# Designing a minibinder for phosphoglycolate phosphatase

The target is phosphoglycolate phosphatase from Algiphilus.

Target sequence: MSSPTFLLFDLDGTLVDTAPELAAAVNALRVADGFAPLDFDTLRPVCSQGAIGLLGRAYGVTPDDAAFPRLRERFLEAYGADFAPHSLPFAGIETLLEGCEALGVAWGIVTNKPRAYALPILDALDWHDRCAVLVAGDDAARPKPAPDPVLLACESLQRAPADGLYVGDDPRDVAAARAASMPVAAVSWGYIEEAPPIAEWGADWVCHSPVEVSALLPAPA

Starting binder: MRKRRYRDYDRRFRRRFSYSKKERKRYRRFKKKFLKKNREWFADILEDLREDMKDPGLSPEEVNERFEERMSALLDVMDDEYEKEQKKKKQ

In silico complex, binder last:
Amino acid sequence: MSSPTFLLFDLDGTLVDTAPELAAAVNALRVADGFAPLDFDTLRPVCSQGAIGLLGRAYGVTPDDAAFPRLRERFLEAYGADFAPHSLPFAGIETLLEGCEALGVAWGIVTNKPRAYALPILDALDWHDRCAVLVAGDDAARPKPAPDPVLLACESLQRAPADGLYVGDDPRDVAAARAASMPVAAVSWGYIEEAPPIAEWGADWVCHSPVEVSALLPAPA
Amino acid sequence: MRKRRYRDYDRRFRRRFSYSKKERKRYRRFKKKFLKKNREWFADILEDLREDMKDPGLSPEEVNERFEERMSALLDVMDDEYEKEQKKKKQ
């Protein structure tokens, strides 16, 4: 694969460590309901699954359970109250994004996270002027693992998927990128402890730090 | 593999919390211009990174540390130039 001319990133577990705020939100629900909070290490592995994974872990529910819609609503209210100022990039991410910008490589975000929760994070990190495209969970007809949000991002950038690199910490990222015919790097620093082995996801690269993704950036022309 | 580790160059990230939104935007705009102007220096750092990754005598942690040290040198020059430019604007 030739060097990419643009990068697309997942948000949660790839660019930004959102697990502390997600775990705090679900534990606020548990405490309000008279239960002990769960250990962070119990919740972190399911954070890329959003409310489904977190409420499944915390309450033993699935989306088919009658209790799920109300629990999800309560979870999102708790999460939305005070999350964005505390949502920090993983170590090495700012350097990677600066590298993209120094080399004229556009970068964007493709996330299953709803726009209402993605935008405040971009505001807090001052990423609006730097992020060339944001495709949030409610923007495309179908979310990841369908290719729709990846294709929408590429269309917005007026770029062919084959010329880019998708970067994500979940098997759904690899599936979406592959379905869009976009090269993909799977990353291991995110929320993968209970995912299938990362070597099995079918990515073109496996990167264990944002530094290793920086190594995939093009040479200057 | 490192779990939730923060690095010393994160002092620049932590400084950002004391900046107003306008100050953060100004600093980030300067940084973008500086890195674009110095893209050959950044490209040399990336080439060193790729060579270090091929070195079987270096652990992934050592490779990351070397990259971060080289980046810190670049960013120290950037911060010096930024401070000089801010002093000119205040005069």

All structures and outcomes here are computed predictions, and none comes from an experiment.

## Step 1

The starting binder, the current lead, receives p.Arg28Glu/p.Lys36Arg/p.Phe67Gly. In its second helix, Arg28 forms a salt bridge with target Asp126, hydrogen-bonds to Leu125's backbone and lies against Arg130, while Lys36 grazes target Ala102. Phe67, in its third helix, covers target Thr95 and Val211. How does predicted affinity compare?

It is lower. Glu28 and Arg36 hold no lasting contacts, Gly67 only brushes target Val211, and the binder repositions. Reversing a paired charge and removing a hydrophobic ring could each contribute.

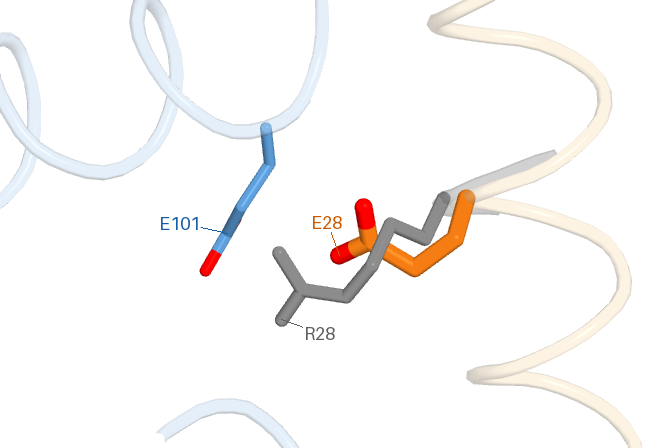
p.Arg28Glu with target Glu101, the old binder overlaid on the new pose; close-ups show old side chains gray, new ones orange and target residues blue. Dashes in these pictures mark polar contacts in a single prediction; a bond that most other predictions lack is treated as absent in the text.

## Step 2

Is p.Arg16Ile/p.Arg50Glu likely to make the binder stickier? Its loop residue Arg16 pairs with target Glu94, and Arg50, in the second helix, hydrogen-bonds to the backbone of target Ala215 and Leu217.

No, it is predicted to be far less sticky. Neither replacement engages the target, and the binder moves. Arginine can donate hydrogen bonds to carboxylates and backbone carbonyls, which neither new side chain can do, so both losses may matter.

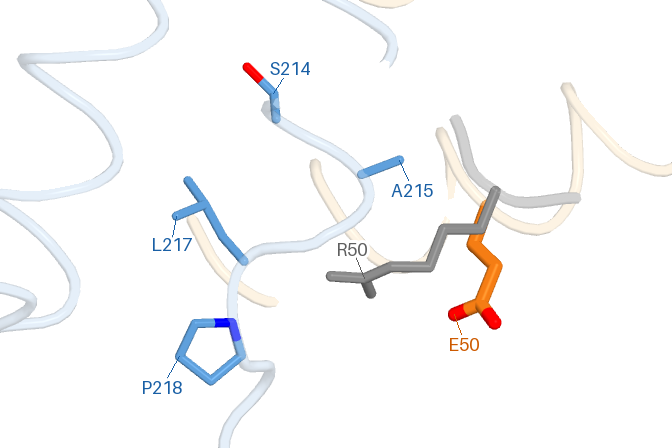
p.Arg50Glu with target Ser214, Ala215, Leu217 and Pro218.

## Step 3

Consider p.Tyr9Phe/p.Glu40Asn/p.Phe42Gln. The binder's first-helix Tyr9 skims target Thr95. In its second helix, Glu40 skims target Pro220 and Phe42 rests on target Gly99 and Leu103. Is the predicted effect enhancing, neutral or detrimental?

Strongly detrimental. Phe9 reaches target Glu94, Asn40 is unengaged, and Gln42 lies by target Ala102 and Pro220. The reseated binder loses its salt bridges to target Asp126 and Glu98. A polar amide probably suits the greasy patch around target Leu103 poorly.

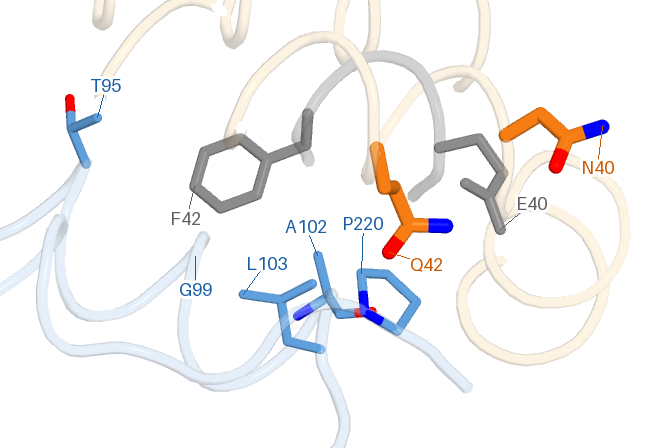
p.Phe42Gln and p.Glu40Asn with target Thr95, Gly99, Ala102, Leu103 and Pro220.

## Step 4

Weaker or stronger: the binder with p.Arg5Lys/p.Phe13Tyr/p.Arg29Lys? Its loop residue Arg5 grazes target Ala91, while loop residue Phe13 and second-helix Arg29 have no regular partner.

Neither, as predicted binding is about the same. Both lysines stay clear of the target and preserve the charge. Tyr13 meets target Pro89, Glu94 and Leu125, so added contact need not bring a gain. The current lead stays.

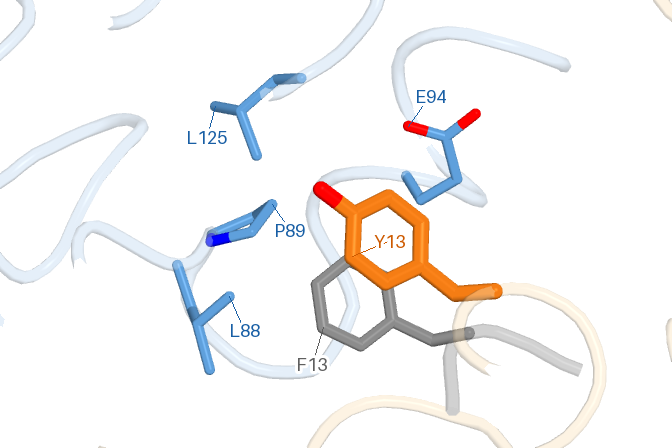
p.Phe13Tyr with target Leu88, Pro89, Glu94 and Leu125.

## Step 5

Imagine the current lead with p.Arg16Tyr/p.Leu49Asn/p.Phe67Ile. Binder Arg16 pairs with target Glu94, second-helix Leu49 nestles against target Val211, Ser214 and Ala215, and Phe67 spans target Thr95 and Val211. What happens to modelled affinity?

It falls sharply, and the binder sits differently. Tyr16 hydrogen-bonds to target Asp126, Asn49 keeps only a faint touch on target Ser214 and Ala215, and Ile67 trades target Thr95 for Glu212. Poorer hydrophobic cover of this target helix is one plausible cause.

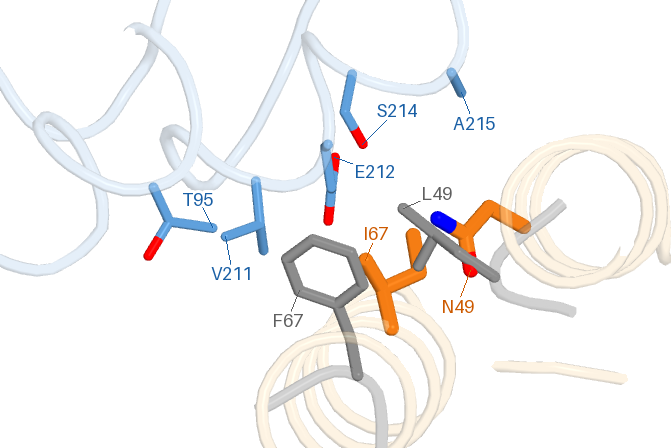
p.Phe67Ile and p.Leu49Asn with target Thr95, Val211, Glu212, Ser214 and Ala215.

## Step 6

Would p.Arg16Trp/p.Leu35Ile make a stickier binder? It replaces the loop arginine paired with target Glu94 and the second-helix leucine lying across target Glu98 and Ala102.

No, the prediction is a less sticky one. With the binder displaced, Trp16 leans on target Asp126 and Ile35 retains only target Ala102. The missing salt bridge may contribute, as may isoleucine's branching near the backbone, which is less comfortable in a helix.

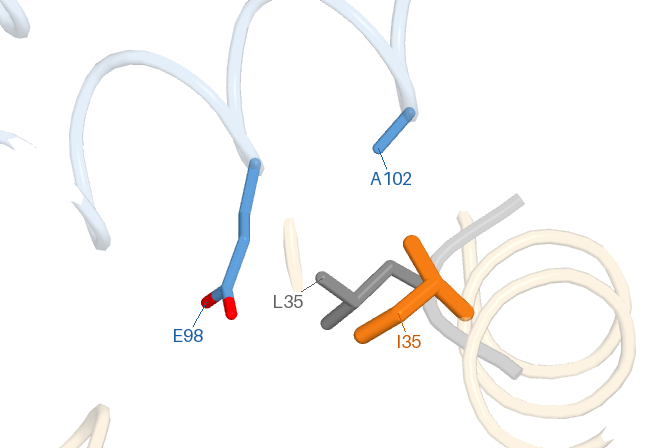
p.Leu35Ile with target Glu98 and Ala102.

## Step 7

Take p.Phe13Trp/p.Leu35Ile/p.Leu49Val. Binder Phe13 is unengaged, Leu35 touches target Glu98 and Ala102, and Leu49 touches target Val211, Ser214 and Ala215. Does this enhance modelled affinity, leave it alone or harm it?

It harms it greatly. The binder settles elsewhere, with Trp13 against target Leu88, Pro89 and Leu125. Ile35 keeps only target Ala102, and Val49 only target Val211. Valine may be too short, and the new loop contacts apparently do not compensate.

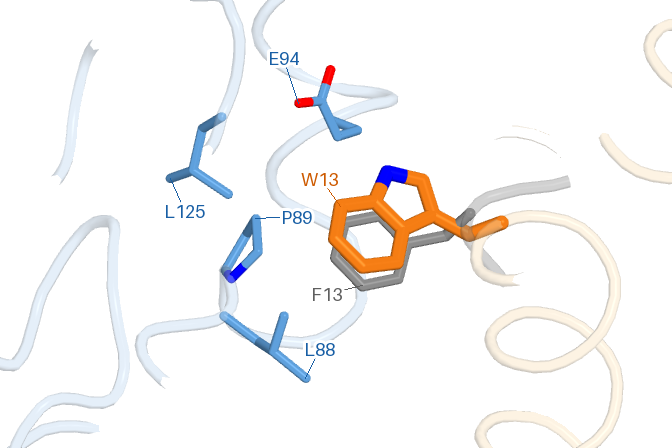
p.Phe13Trp with target Leu88, Pro89, Glu94 and Leu125.

## Step 8

With p.Phe17Leu/p.Leu35Phe/p.Glu40Asp, is binding weaker or stronger? The binder's loop residue Phe17 has no fixed partner, Leu35 meets target Glu98 and Ala102, and Glu40 brushes target Pro220.

Predicted binding hardly changes, and the current lead remains. Leu17 finds target Leu125, Asp40 loses touch, and Phe35 keeps only target Ala102. Since Phe35 gives up target Glu98 just as Ile35 does, that loss alone is an unconvincing explanation for steps 6 and 7.

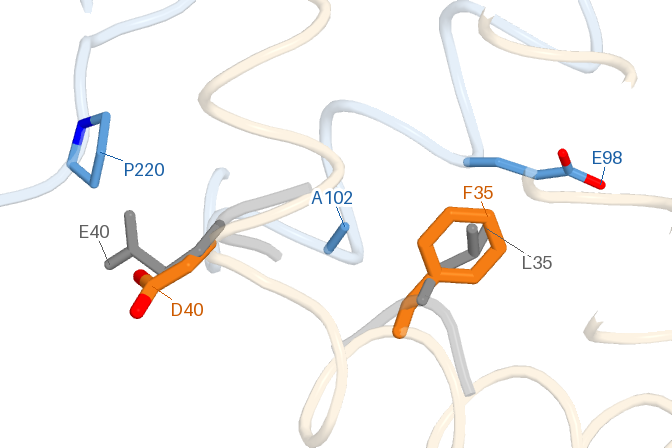
p.Leu35Phe and p.Glu40Asp with target Glu98, Ala102 and Pro220.

## Step 9

Picture a version carrying p.Arg39Val/p.Phe42Asn/p.Met71Ser. The binder's second-helix Arg39 skims target Ala102 and Leu103, Phe42 covers target Gly99 and Leu103, and third-helix Met71 rests on target Thr95. How does its computed affinity compare?

It is much lower. Val39 reaches target Leu103, but Asn42 holds only target Ala102 and Ser71 scarcely meets target Thr95. Two large nonpolar side chains become small polar ones, probably leaving this target helix poorly covered.

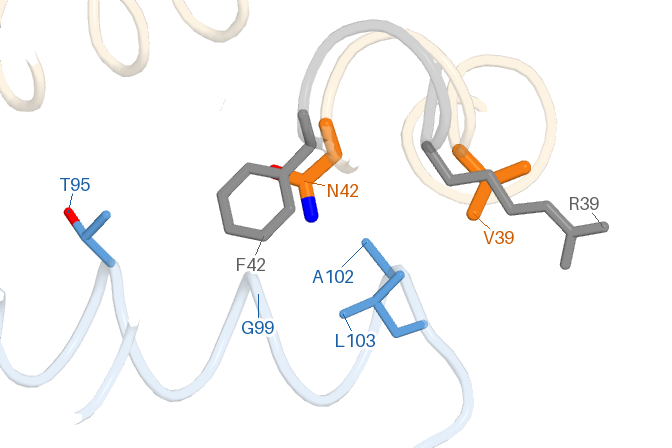
p.Phe42Asn and p.Arg39Val with target Thr95, Gly99, Ala102 and Leu103.

## Step 10

Does p.Arg28Lys/p.Arg39Tyr promise more stickiness? Binder Arg28 engages target Leu125, Asp126 and Arg130, whereas Arg39 only grazes target Ala102 and Leu103.

No, less is predicted. Lys28 keeps the salt bridge to target Asp126 and bonds to its backbone, but loses arginine's close packing while remaining near the like-charged target Arg130. Tyr39 touches target Pro220. Arginine's broad, flat tip may matter beyond its charge, although the tyrosine could also be responsible.

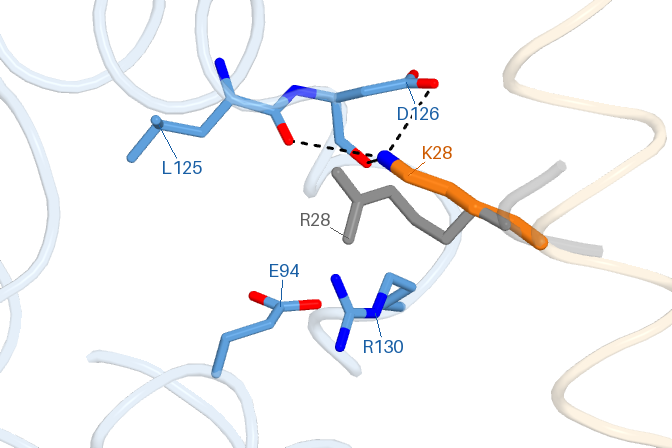
p.Arg28Lys with target Glu94, Leu125, Asp126 and Arg130.

## Step 11

How would you classify p.Tyr9Trp/p.Leu49Phe/p.Asn64Asp? Binder Tyr9 brushes target Thr95, Leu49 fits against target Val211, Ser214 and Ala215, and third-helix Asn64 adjoins target Val211.

Its predicted effect is detrimental. Trp9 meets target Glu94, Phe49 exchanges target Ser214 for Glu212, and Asp64 nearly loses target Val211. Binder Met53 also leaves target Ala215. The ring at position 49 may crowd its neighbours, and aspartate is an unlikely partner for valine.

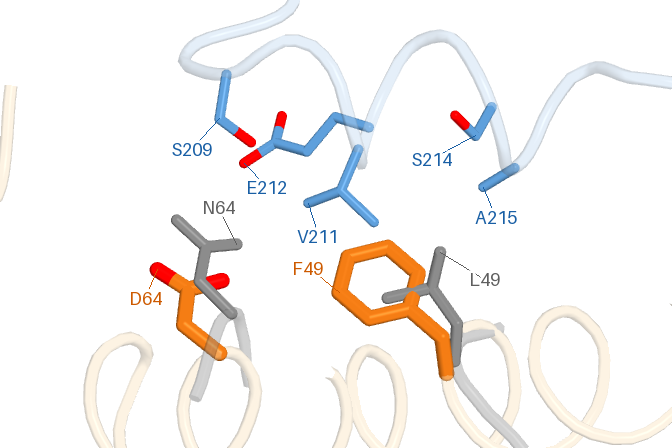
p.Leu49Phe and p.Asn64Asp with target Ser209, Val211, Glu212, Ser214 and Ala215.

## Step 12

Weaker or stronger after p.Tyr9Lys/p.Leu35Ile/p.Phe42Leu? Binder Tyr9 skims target Thr95, Leu35 lies on target Glu98 and Ala102, and Phe42 on target Gly99 and Leu103.

Far weaker, by prediction. Lys9 is unengaged, Ile35 keeps only target Ala102, and Leu42 leaves target Gly99 to sit by Leu103 and Pro220. The binder moves, and its salt bridges rearrange. Glycine leaves room for a flat ring, which leucine perhaps cannot imitate despite being hydrophobic.

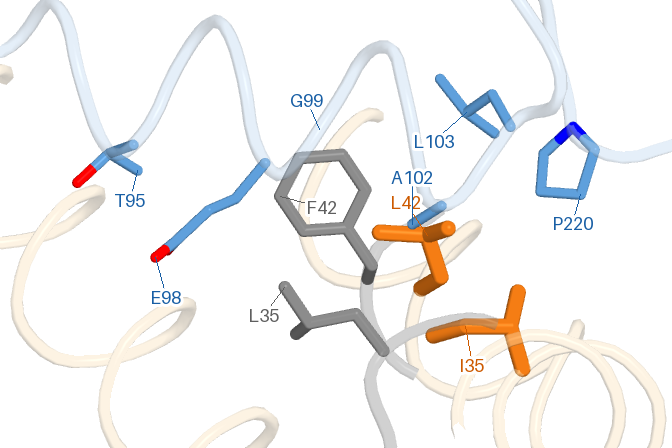
p.Phe42Leu and p.Leu35Ile with target Thr95, Glu98, Gly99, Ala102, Leu103 and Pro220.

## Step 13

Suppose the current lead takes p.Asp10Ala/p.Phe13Pro/p.Asn64Ala. Its first-helix Asp10 and loop residue Phe13 have no persistent contacts, and Asn64 lies against target Val211. Where does predicted affinity go?

It rises, and this design becomes the current lead. Ala10 and Pro13 remain unengaged, while Ala64 keeps target Val211. In the adjusted pose, binder Phe67 adds target Ser214 and binder Glu68 hydrogen-bonds to target Thr95. A small, helix-friendly alanine may seat the third helix better, or proline may stiffen the loop; their contributions cannot be separated.

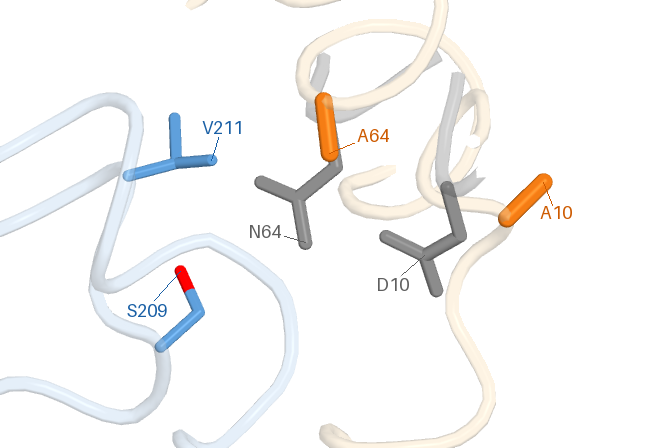
p.Asn64Ala and p.Asp10Ala with target Ser209 and Val211.

## Step 14

Is the binder likely to be stickier with p.Arg7Gln/p.Arg11Asp/p.Phe42Tyr? In its first helix, Arg7 grazes target Ala91 and Arg11 is free. Phe42 now covers target Gly99, Ala102 and Leu103.

No, it is expected to be less sticky. Gln7 and Asp11 hold no contacts and Tyr42 keeps the same partners, so the contacts explain little. Burying a hydroxyl may be costly, as may losing positive charge near an acidic target surface.

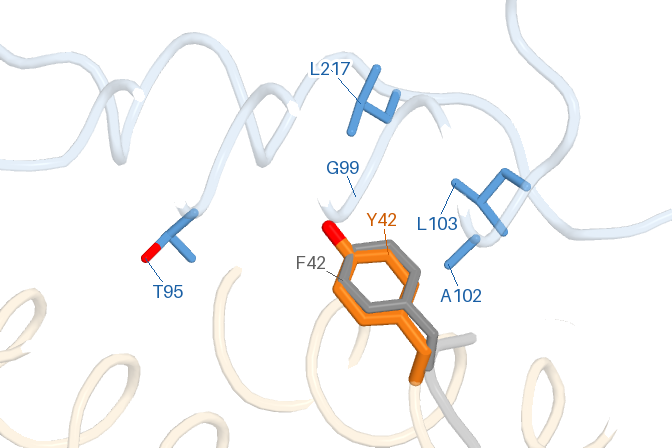
p.Phe42Tyr with target Thr95, Gly99, Ala102, Leu103 and Leu217.

## Step 15

Is p.Lys25Ile/p.Phe42Trp/p.Glu68Asp enhancing, neutral or detrimental? The binder's second-helix Lys25 brushes target Asp129, Phe42 covers target Gly99, Ala102 and Leu103, and third-helix Glu68 hydrogen-bonds to target Thr95.

It is predicted to be severely detrimental. Trp42 keeps those partners and adds a hydrogen bond to target Gly99's backbone, but the binder moves and Ile25 and Asp68 are out of contact. Tryptophan may be too bulky, and aspartate too short to reach the threonine.

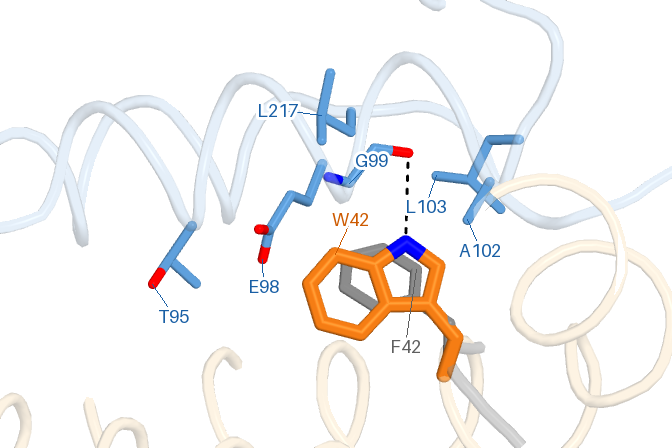
p.Phe42Trp with target Thr95, Glu98, Gly99, Ala102, Leu103 and Leu217.

## Step 16

Does p.Arg7Asn/p.Lys31Asn/p.Met53Ile weaken or strengthen binding? Binder Arg7 skims target Ala91. Along the second helix, Lys31 forms a salt bridge with target Glu98, and Met53 rests on target Ala215.

The model predicts much weaker binding. Neither asparagine engages the target, and Ile53 meets target Glu212 in an altered pose. Asparagine lacks lysine's charge and reach, making the broken salt bridge a likely contributor.

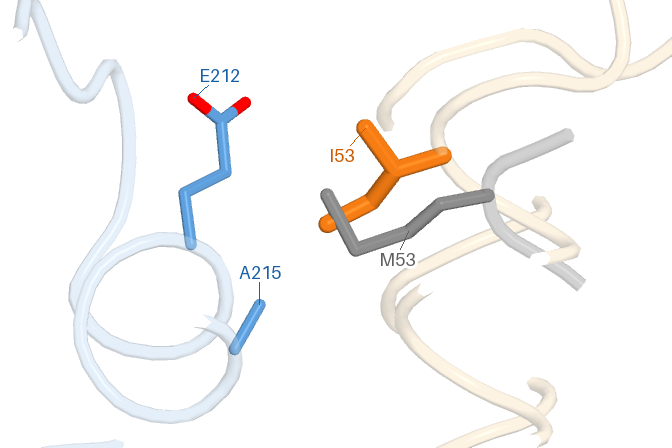
p.Met53Ile with target Glu212 and Ala215.

## Step 17

Imagine a binder differing from the current lead only by p.Lys36Gln/p.Ala43Tyr. In the second helix, Lys36 grazes target Ala102 and Ala43 touches target Pro220. How would its affinity compare?

It is predicted to be higher, and both substitutions enter the current lead. Gln36 only skims target Glu101 and Ala102, while Tyr43 spreads across target Leu103, Ala219 and Pro220. The ring plausibly covers nonpolar surface beyond alanine's reach, though it is not tested alone.

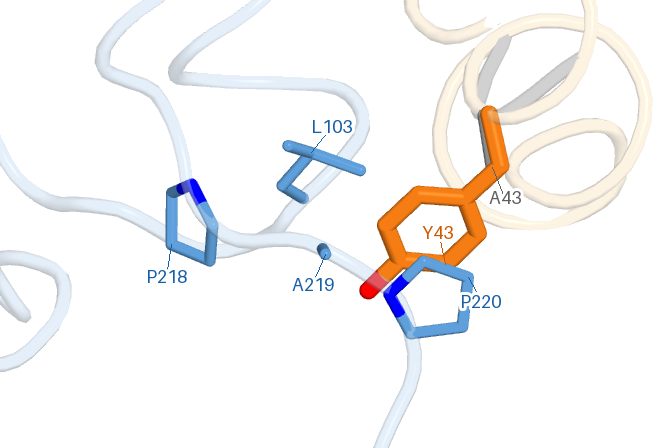
p.Ala43Tyr with target Leu103, Pro218, Ala219 and Pro220.

## Step 18

Will p.Phe42Leu/p.Arg50Met make the binder stickier? Its Phe42 now touches target Gly99, Ala102, Leu103 and Leu217, and Arg50 lies on target Ala215, bonding to the backbone there and at Leu217.

No, it is predicted to be much less sticky. The binder shifts, Leu42 loses target Gly99 and Leu217, and Met50 stays on target Ala215 without the hydrogen bonds. Hydrophobic character alone seems unable to replace the ring's shape and arginine's donors.

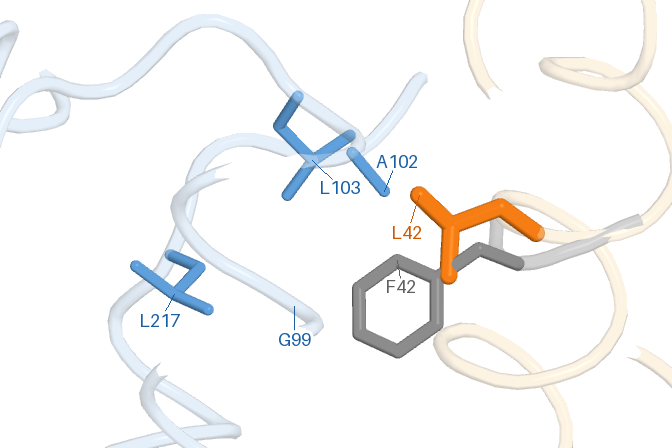
p.Phe42Leu with target Gly99, Ala102, Leu103 and Leu217.

## What this target wants from a binder

The best design comes from step 17 and carries p.Asp10Ala/p.Phe13Pro/p.Lys36Gln/p.Ala43Tyr/p.Asn64Ala. It is predicted to bind far better than the starting binder, with a confidently modelled interface.

Its sequence: MRKRRYRDYARRPRRRFSYSKKERKRYRRFKKKFLQKNREWFYDILEDLREDMKDPGLSPEEVAERFEERMSALLDVMDDEYEKEQKKKKQ

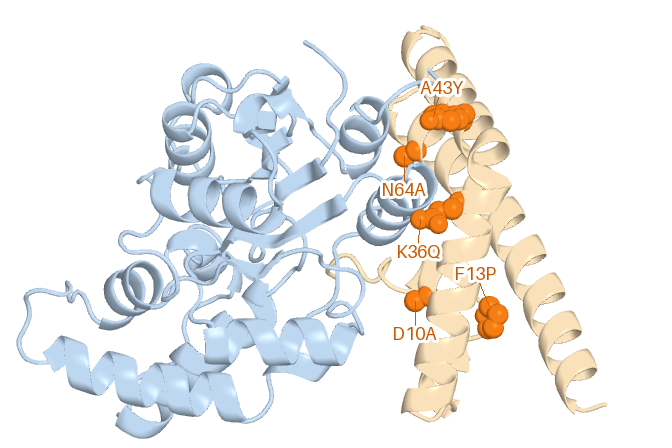
The whole final complex, with the target pale blue, the binder pale orange and side chains that differ from the start as orange spheres.

Because substitutions come in groups, lessons about single positions are inferences. The predictions favor a well-fitted hydrophobic centre on the binder's second and third helices. Binder Phe42 covers target Gly99, Ala102, Leu103 and Leu217, and Tyr43 extends that cover to target Ala219 and Pro220. Binder Leu49, Met53, a small Ala64 and Phe67 line the target helix from Val211 to Ala215. Met71 and either leucine or phenylalanine at binder position 35 face the target helix from Thr95 to Ala102.

Around this centre, the predictions favor long polar side chains: binder Arg24 and Arg28 for target Asp126, with Arg28 also reaching Asp129, binder Lys31 for target Glu98, binder Glu68 for target Thr95, and binder Arg50 for the backbone of target Ala215 and Leu217.

They disfavor shortening these side chains, removing or reversing their charges, or putting small polar residues in the centre. Every design replacing binder Phe42 or Leu49 fares worse, even with another hydrophobic residue, as does every design with Ile35 or without Arg16. Extra contacts from the binder's loop at positions 13 and 17 bring no evident predicted gain.